# Nanobody variants against a DUF6389 family protein from Microbacteriaceae

Target sequence: MDHTEYQSAVLTVLDGATTASSACVAAIHRATVNAGADVLIEVFVDQDVEGPFSVWVRFEGDHAVALDRELGDERELFSVIWGEEGWEPPVPPRPAGWSRQRLTEAIVAAVAAWVGPLIPAGTPAVHWEVAPHDGIVDGIAVGPVTA

Starting nanobody, numbered sequentially along the chain: EVQLVESGGGLVQAGDSLRLSCTASGRTLSDLRVAWFRQAPGKEREFVSVIMEVLGITDYADSVRGRFSISADSAKNTVYLQMNSLKPEDTAVYYCAVGSLFSSRGRRIPSQYSHWGQGTQVTVSS

The two are predicted to dock like this:
């Protein structure tokens, strides 16, 4: 499976979560506009080569700790559960020969492509970024940024 | 490979307190979802509490909320369960378990945890 095919497969899985995640993103947007906190969309990628991942929001800046605590589980944008037939939703496994860095880069890119359109239009003076939890690749700015 | 060792169980009277410990080797607990489950004789394993320290999240079963408190000491790679106001129905073997943060939705479900300790017995007499 090539890079483009893998990213599209991950994006298809994320699209299945769009309705629930849009409500969460809207709540996060409202909280960050009120507090002026930056938004880090953290991607937790499986370190044991299975290919699952989760997506959580963390706030940065003044009031970040309080916002994280207040929103709690509302910060979860995507996760999986292990069912009888495997992961639910069925996240594509890591392609053969891919390093963890390459896998993480593809997942972060897919998450950025997915979440960007969900962020409400407007002019908040805050920054949104999708990045891996462990920093193995650079983050991607998302939302109403023109650069 | 992660290995988990529970300790702190024992025989106590109703109303007493105990503190359970779960110490890990092989992985850093702060990077994992760490939970306590318990199992009374003839019953299924039951969720007690979970901590996901890096996410700032704790959760409790309704039956223990307000009485039990979960916490972590990253320097010792140890998670604690403080159990106050113990009742006879708290009698069980208590297990520490770990799972990955990517599977956070199943935090209360035993099948979503990949590694388990041997368990520590807590007995609460009337």

All structures and outcomes here came from computational prediction, and none has been tested experimentally.

## CDR3 and the target surface from D73 to W82

The replacement S103K in the nanobody's CDR3 made computed binding fall sharply relative to the starting design. S103 had donated a hydrogen bond to the backbone of target V80, whereas the lysine variant could not be placed reliably on the target. A long, charged side chain may have been hard to accommodate where serine approached the main chain so closely.

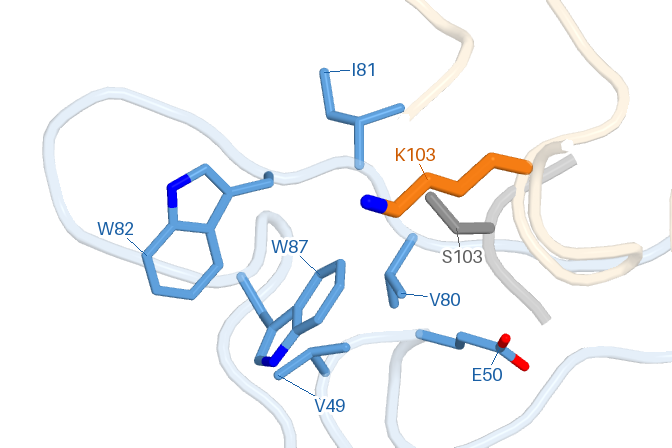
S103K near target V80, I81, W82 and W87, with the old side chain in gray, the new one in orange and target residues in blue. Dashes in these pictures mark polar contacts in a single prediction; some don't hold up in repeat predictions, and the text doesn't count them.

A variant combining S104R and R107N ranked far lower than the starting design. S104 had rested against target W56 and hydrogen-bonded to E76, while R107 had formed a salt bridge with target D73. The variant's binding pose was uncertain. Crowding at 104 and loss of the charge pair at 107 were both plausible causes, but they could not be separated.

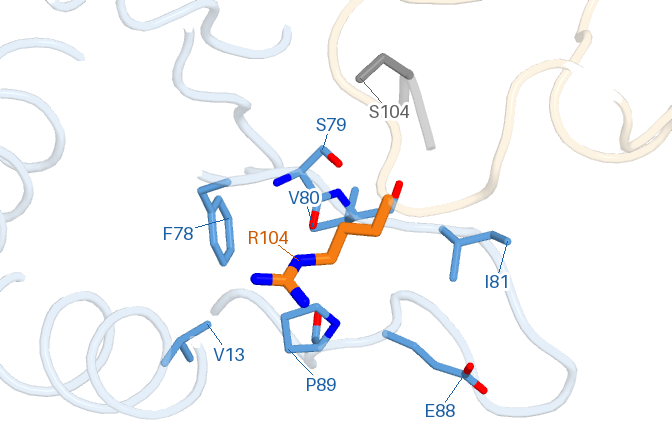
S104R, with the variant overlaid on the earlier design's pose, near target F78, S79, V80 and I81.

With Q112M, the predicted effect was negative. Q112 had lain against target I81 and W82 and hydrogen-bonded to the W82 backbone. Methionine, which lacks the amide, only grazed I81, and the main-chain hydrogen bond between nanobody F102 and target V80 also disappeared. The starting sequence remained the working design.

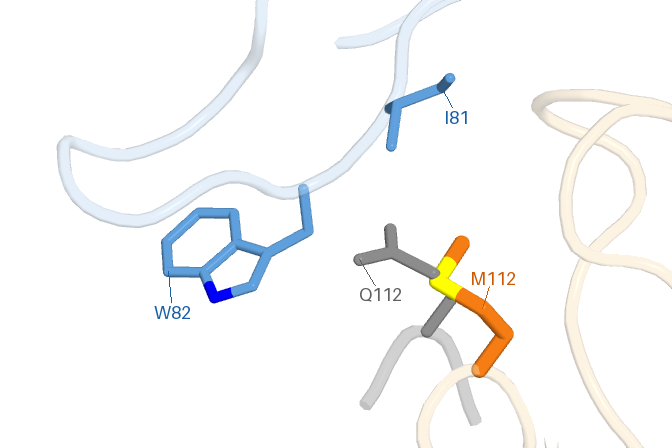
Q112M beside target I81 and W82.

## CDR2 and CDR3 along target F44, W56, R69 and I81

The CDR2 replacement I57W was predicted to bind much worse. I57 had made a nonpolar contact with target W56, and no dependable pose emerged with tryptophan in its place. The indole ring may have been too large for the space beside W56.

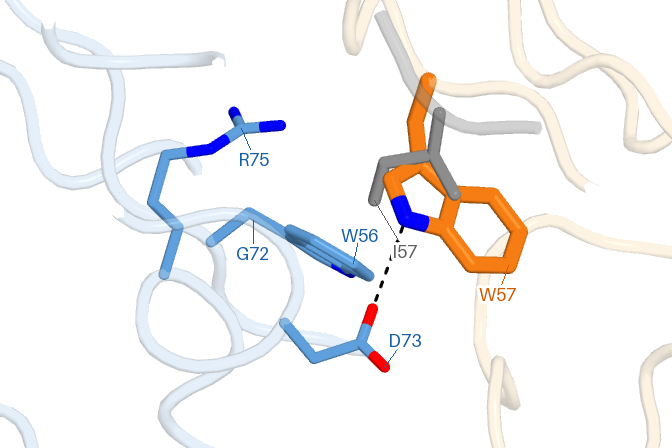
I57W near target W56, G72, D73 and R75.

At the neighboring position, G56L sent computed binding up by a large margin. G56 had made no consistent contact with the target, whereas leucine reached the helical residues V65 and R69. Nanobody D31 also gained a hydrogen bond to target H133. The leucine probably helped by covering unused nonpolar surface, which can include the aliphatic stem of an arginine. This variant became the working design.

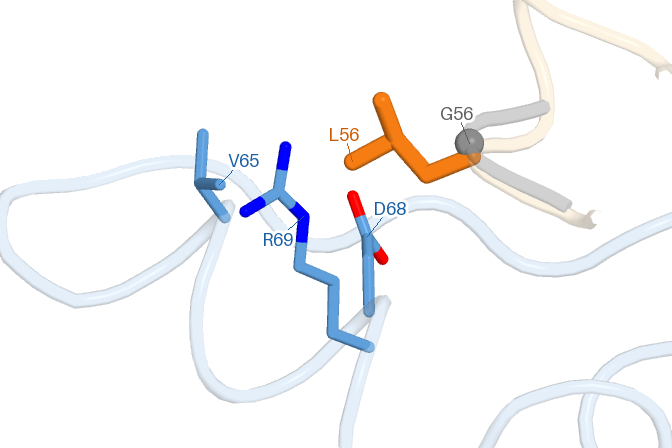
G56L beside target V65, D68 and R69.

Adding L55Q to the working design lowered its rank. L55 had contacted the aromatic target residues F44 and W56. Glutamine retained the W56 contact and the hydrogen bond from its own backbone to target R75, but lost F44. Nanobody L56 also parted from target V65, and the bond from D31 to target H133 was lost, although I57 and S103 gained contacts with target G72 and V80, respectively. A polar amide seemed less suited than leucine to this aromatic surface.

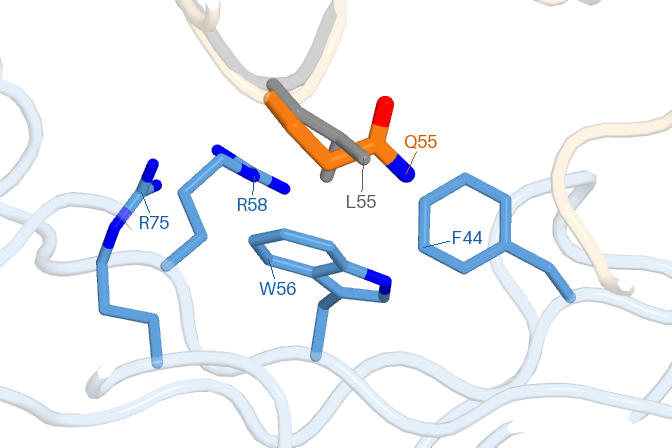
L55Q near target F44, W56, R58 and R75.

For S103L in CDR3, computed binding went down. Leucine exchanged the serine's hydrogen bond to the target V80 backbone for nonpolar contacts with V80, I81 and W87. Nearby, nanobody S104 gained a hydrogen bond to target W56 and R105 a salt bridge with E76, while F102 and R105 lost their bonds to the target backbone at V80 and S79. Together with S103K, this suggested that the position favored a small hydrogen-bond donor over a larger side chain.

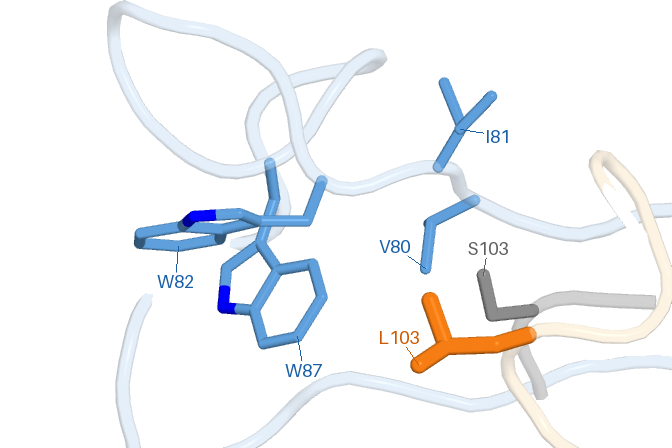
S103L among target V80, I81, W82 and W87.

The paired replacements L55D and I57V had a strongly negative predicted effect. D55 kept the contacts with target W56 and R75, but lost F44 and brought a negative charge close to target E42. V57, shorter than isoleucine, only brushed W56 and R75. In CDR3, L101 shifted from target F44 and S54 toward D46 and W87, and F102 lost contact with D46. Charge repulsion and weaker packing could each have contributed.

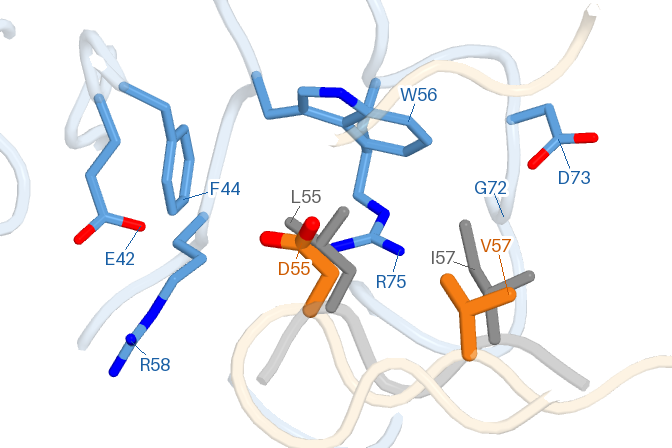
L55D and I57V near target E42, F44, W56 and R75.

When R105K and Q112R were introduced together, the variant ranked far below the working design. R105 had lain against target E76 and hydrogen-bonded to both the side chain and backbone of S79, whereas lysine contacted only I81. R112 preserved the I81 contact and the bond to the target W82 backbone, but no longer packed against W82. Lysine may have been unable to reproduce the bonding of arginine's guanidinium group, though neither replacement was examined alone.

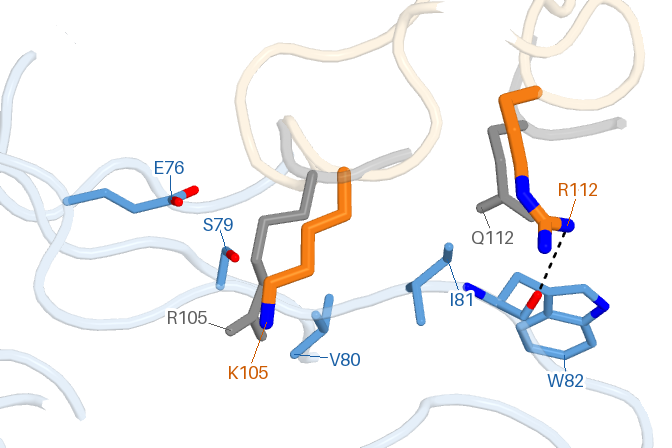
R105K and Q112R near target E76, S79, I81 and W82.

V54L with L55M in CDR2 was predicted to bind worse. L54 met target F44 and H133 as valine had, and M55 retained the leucine's contacts with F44, W56 and R75. The only evident loss was the hydrogen bond from nanobody D31 to target H133. The contacts at the replaced positions did not explain the decline.

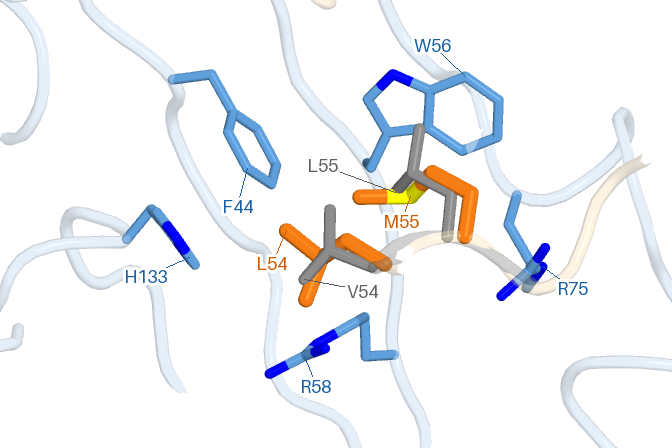
V54L and L55M near target F44, W56, R75 and H133.

L56V left computed binding essentially unchanged. Valine contacted target D68 and R69, where leucine had contacted V65 and R69. Either branched aliphatic side chain thus appeared able to fill the space left open by glycine, and reaching V65 did not seem essential. The working design kept L56.

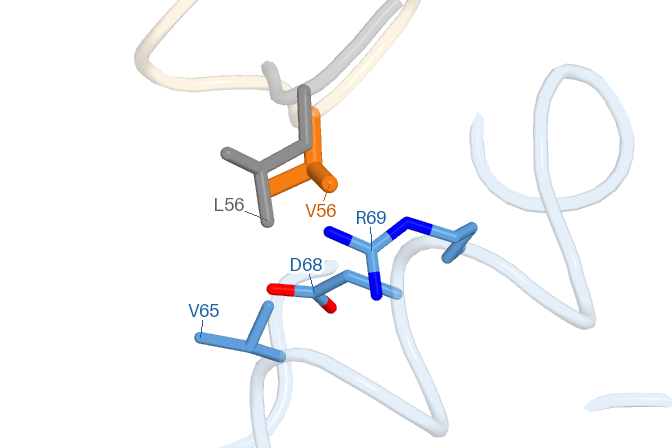
L56V beside target V65, D68 and R69.

## CDR1 and CDR3 around the target's D46 and I81 loops

A variant carrying R27H in CDR1 and I109L in CDR3 ranked higher. R27 had formed salt bridges with target D46 and D48 and touched Q47, whereas histidine made a hydrogen bond to Q47. Position 109 was only marginally in contact with target I81, both before and after.

CDR3 also settled differently. The main-chain hydrogen bond of F102 moved from target V80 to S54, S103 gained contact with W87, and S104 bonded to W56, while R105 lost its bond to the S79 backbone. The gain could not be assigned to either replacement, but it suggested that the salt bridges at position 27 were dispensable. Both replacements joined G56L in the working design.

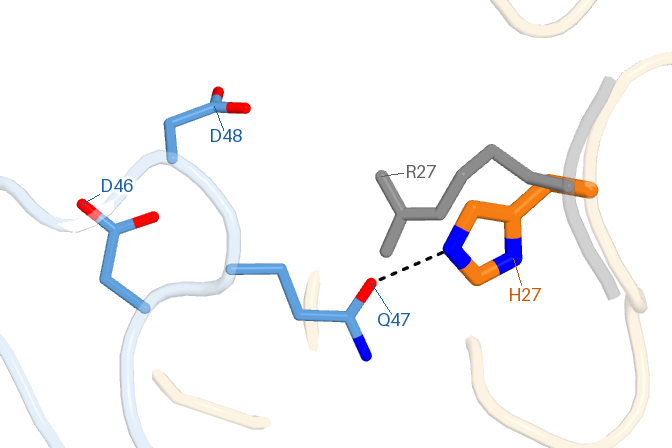
R27H beside target D46, Q47 and D48.

Computed binding dropped when I57S and F102Q were made together in this new background. S57 traded the nonpolar contact with target W56 for a hydrogen bond to D73. Q102 stayed against target D46, P52 and F53 and bonded to the F44 backbone, but lost W87, and its main-chain bond moved from S54 to V80. Nanobody V54 lost target F44, and S103 lost its contacts with V80 and W87. New polar interactions, including a salt bridge from R107 to target E76, apparently did not compensate. The share of each replacement remained unknown.

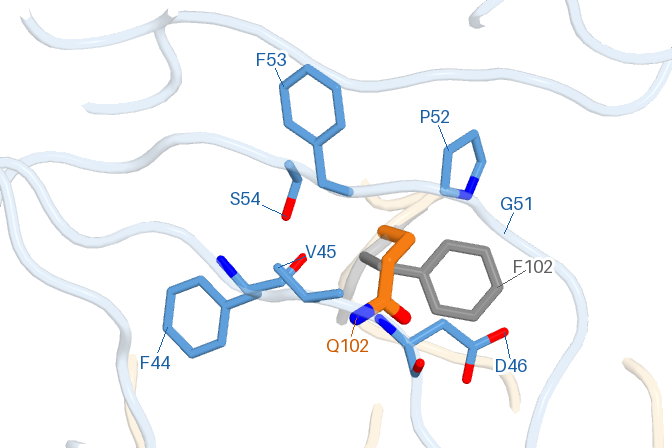
F102Q near target F44, D46, P52, F53 and S54.

The predicted effect of S114A was neutral. Neither serine nor alanine at this CDR3 position contacted the target consistently, which fitted the lack of change, although S103 gained some packing against target V80. The replacement was not retained.

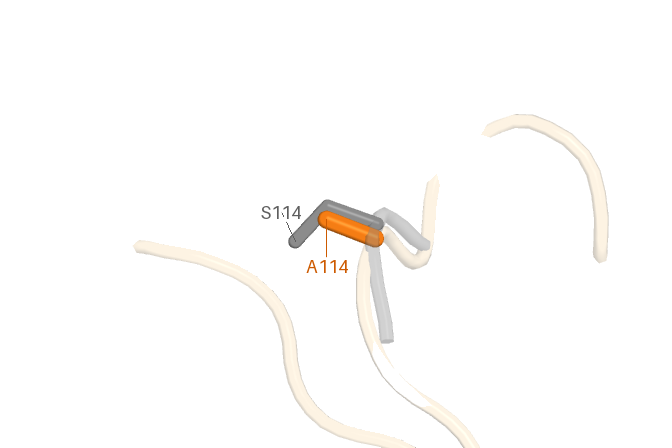
S114A, with no target residue close enough to be drawn.

F102L on its own ranked lower than the working design. Leucine kept the contacts with target D46, P52 and F53 and added F44, but did not reach W87, and its main-chain bond switched from S54 to V80. Nanobody S103 also lost target W87, and S104 lost hydrogen bonds to W56 and S79. Since glutamine had likewise missed W87, the larger aromatic ring may have been needed to span this site.

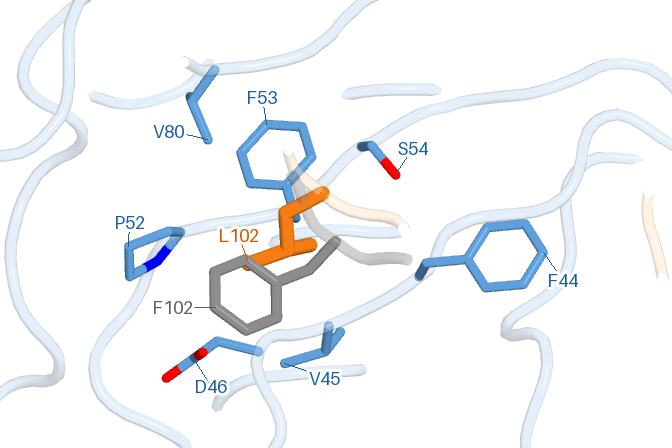
F102L near target F44, D46, P52, F53, S54 and V80.

The G106R variant was predicted to bind worse. Arginine made fuller contact with target I81, which glycine had only skimmed. However, the main-chain bond of nanobody F102 again shifted from target S54 to V80, and S104 lost its hydrogen bonds to W56 and S79. Glycine may have permitted a loop conformation that arginine disfavored, outweighing the added contact.

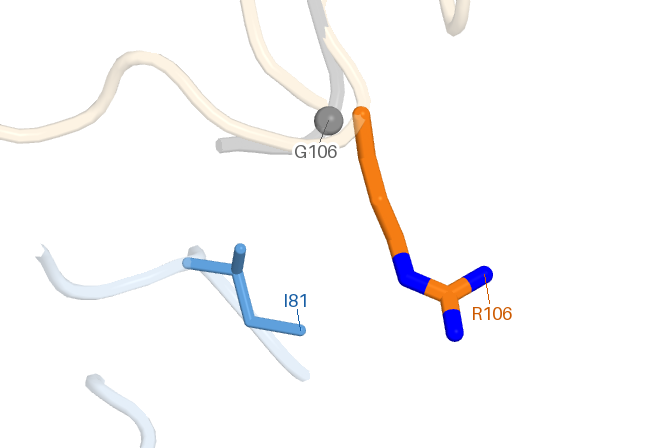
G106R beside target I81.

## The interface as a whole

The best design carried R27H, G56L and I109L. It was predicted to bind far better than the starting nanobody, and its interface was modelled with confidence.

Final sequence: EVQLVESGGGLVQAGDSLRLSCTASGHTLSDLRVAWFRQAPGKEREFVSVIMEVLLITDYADSVRGRFSISADSAKNTVYLQMNSLKPEDTAVYYCAVGSLFSSRGRRLPSQYSHWGQGTQVTVSS

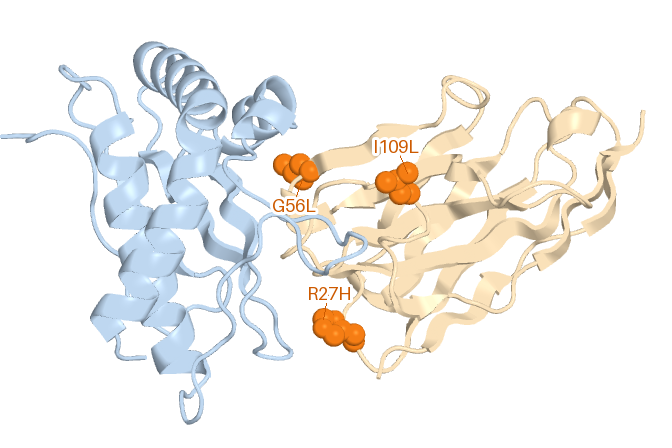
The final complex, with the target in pale blue, the nanobody in pale orange and side chains that differ from the start as orange spheres.

In CDR2, the predictions favored moderately sized aliphatic side chains: V54, L55 and I57 over the target's aromatic surface at F44, W56 and H133, and leucine or valine at 56 against the helix bearing R69. Filling position 56 gave the largest predicted gain. Glutamine at 55 and tryptophan at 57 were disfavored, as was a variant that placed an acid near target E42.

In CDR3, the predictions favored an aromatic residue at 102 spanning target P52, F53 and W87, flanked by L101 against F44 and a small hydrogen-bond donor at 103 facing the V80 backbone. Glycine was preferred to arginine at 106, and glutamine to methionine at 112, where it bonded to the target W82 backbone. Support was less direct for S104 near target W56 and E76, R105 along S79 to I81, R107 paired with D73, H27 beside Q47, and L109, because these positions were changed only in pairs.

Overall, the predictions favored covering open nonpolar surface while preserving the close fit of CDR3. They argued against adding bulk at 103 or 106, even when the larger side chain made new contacts.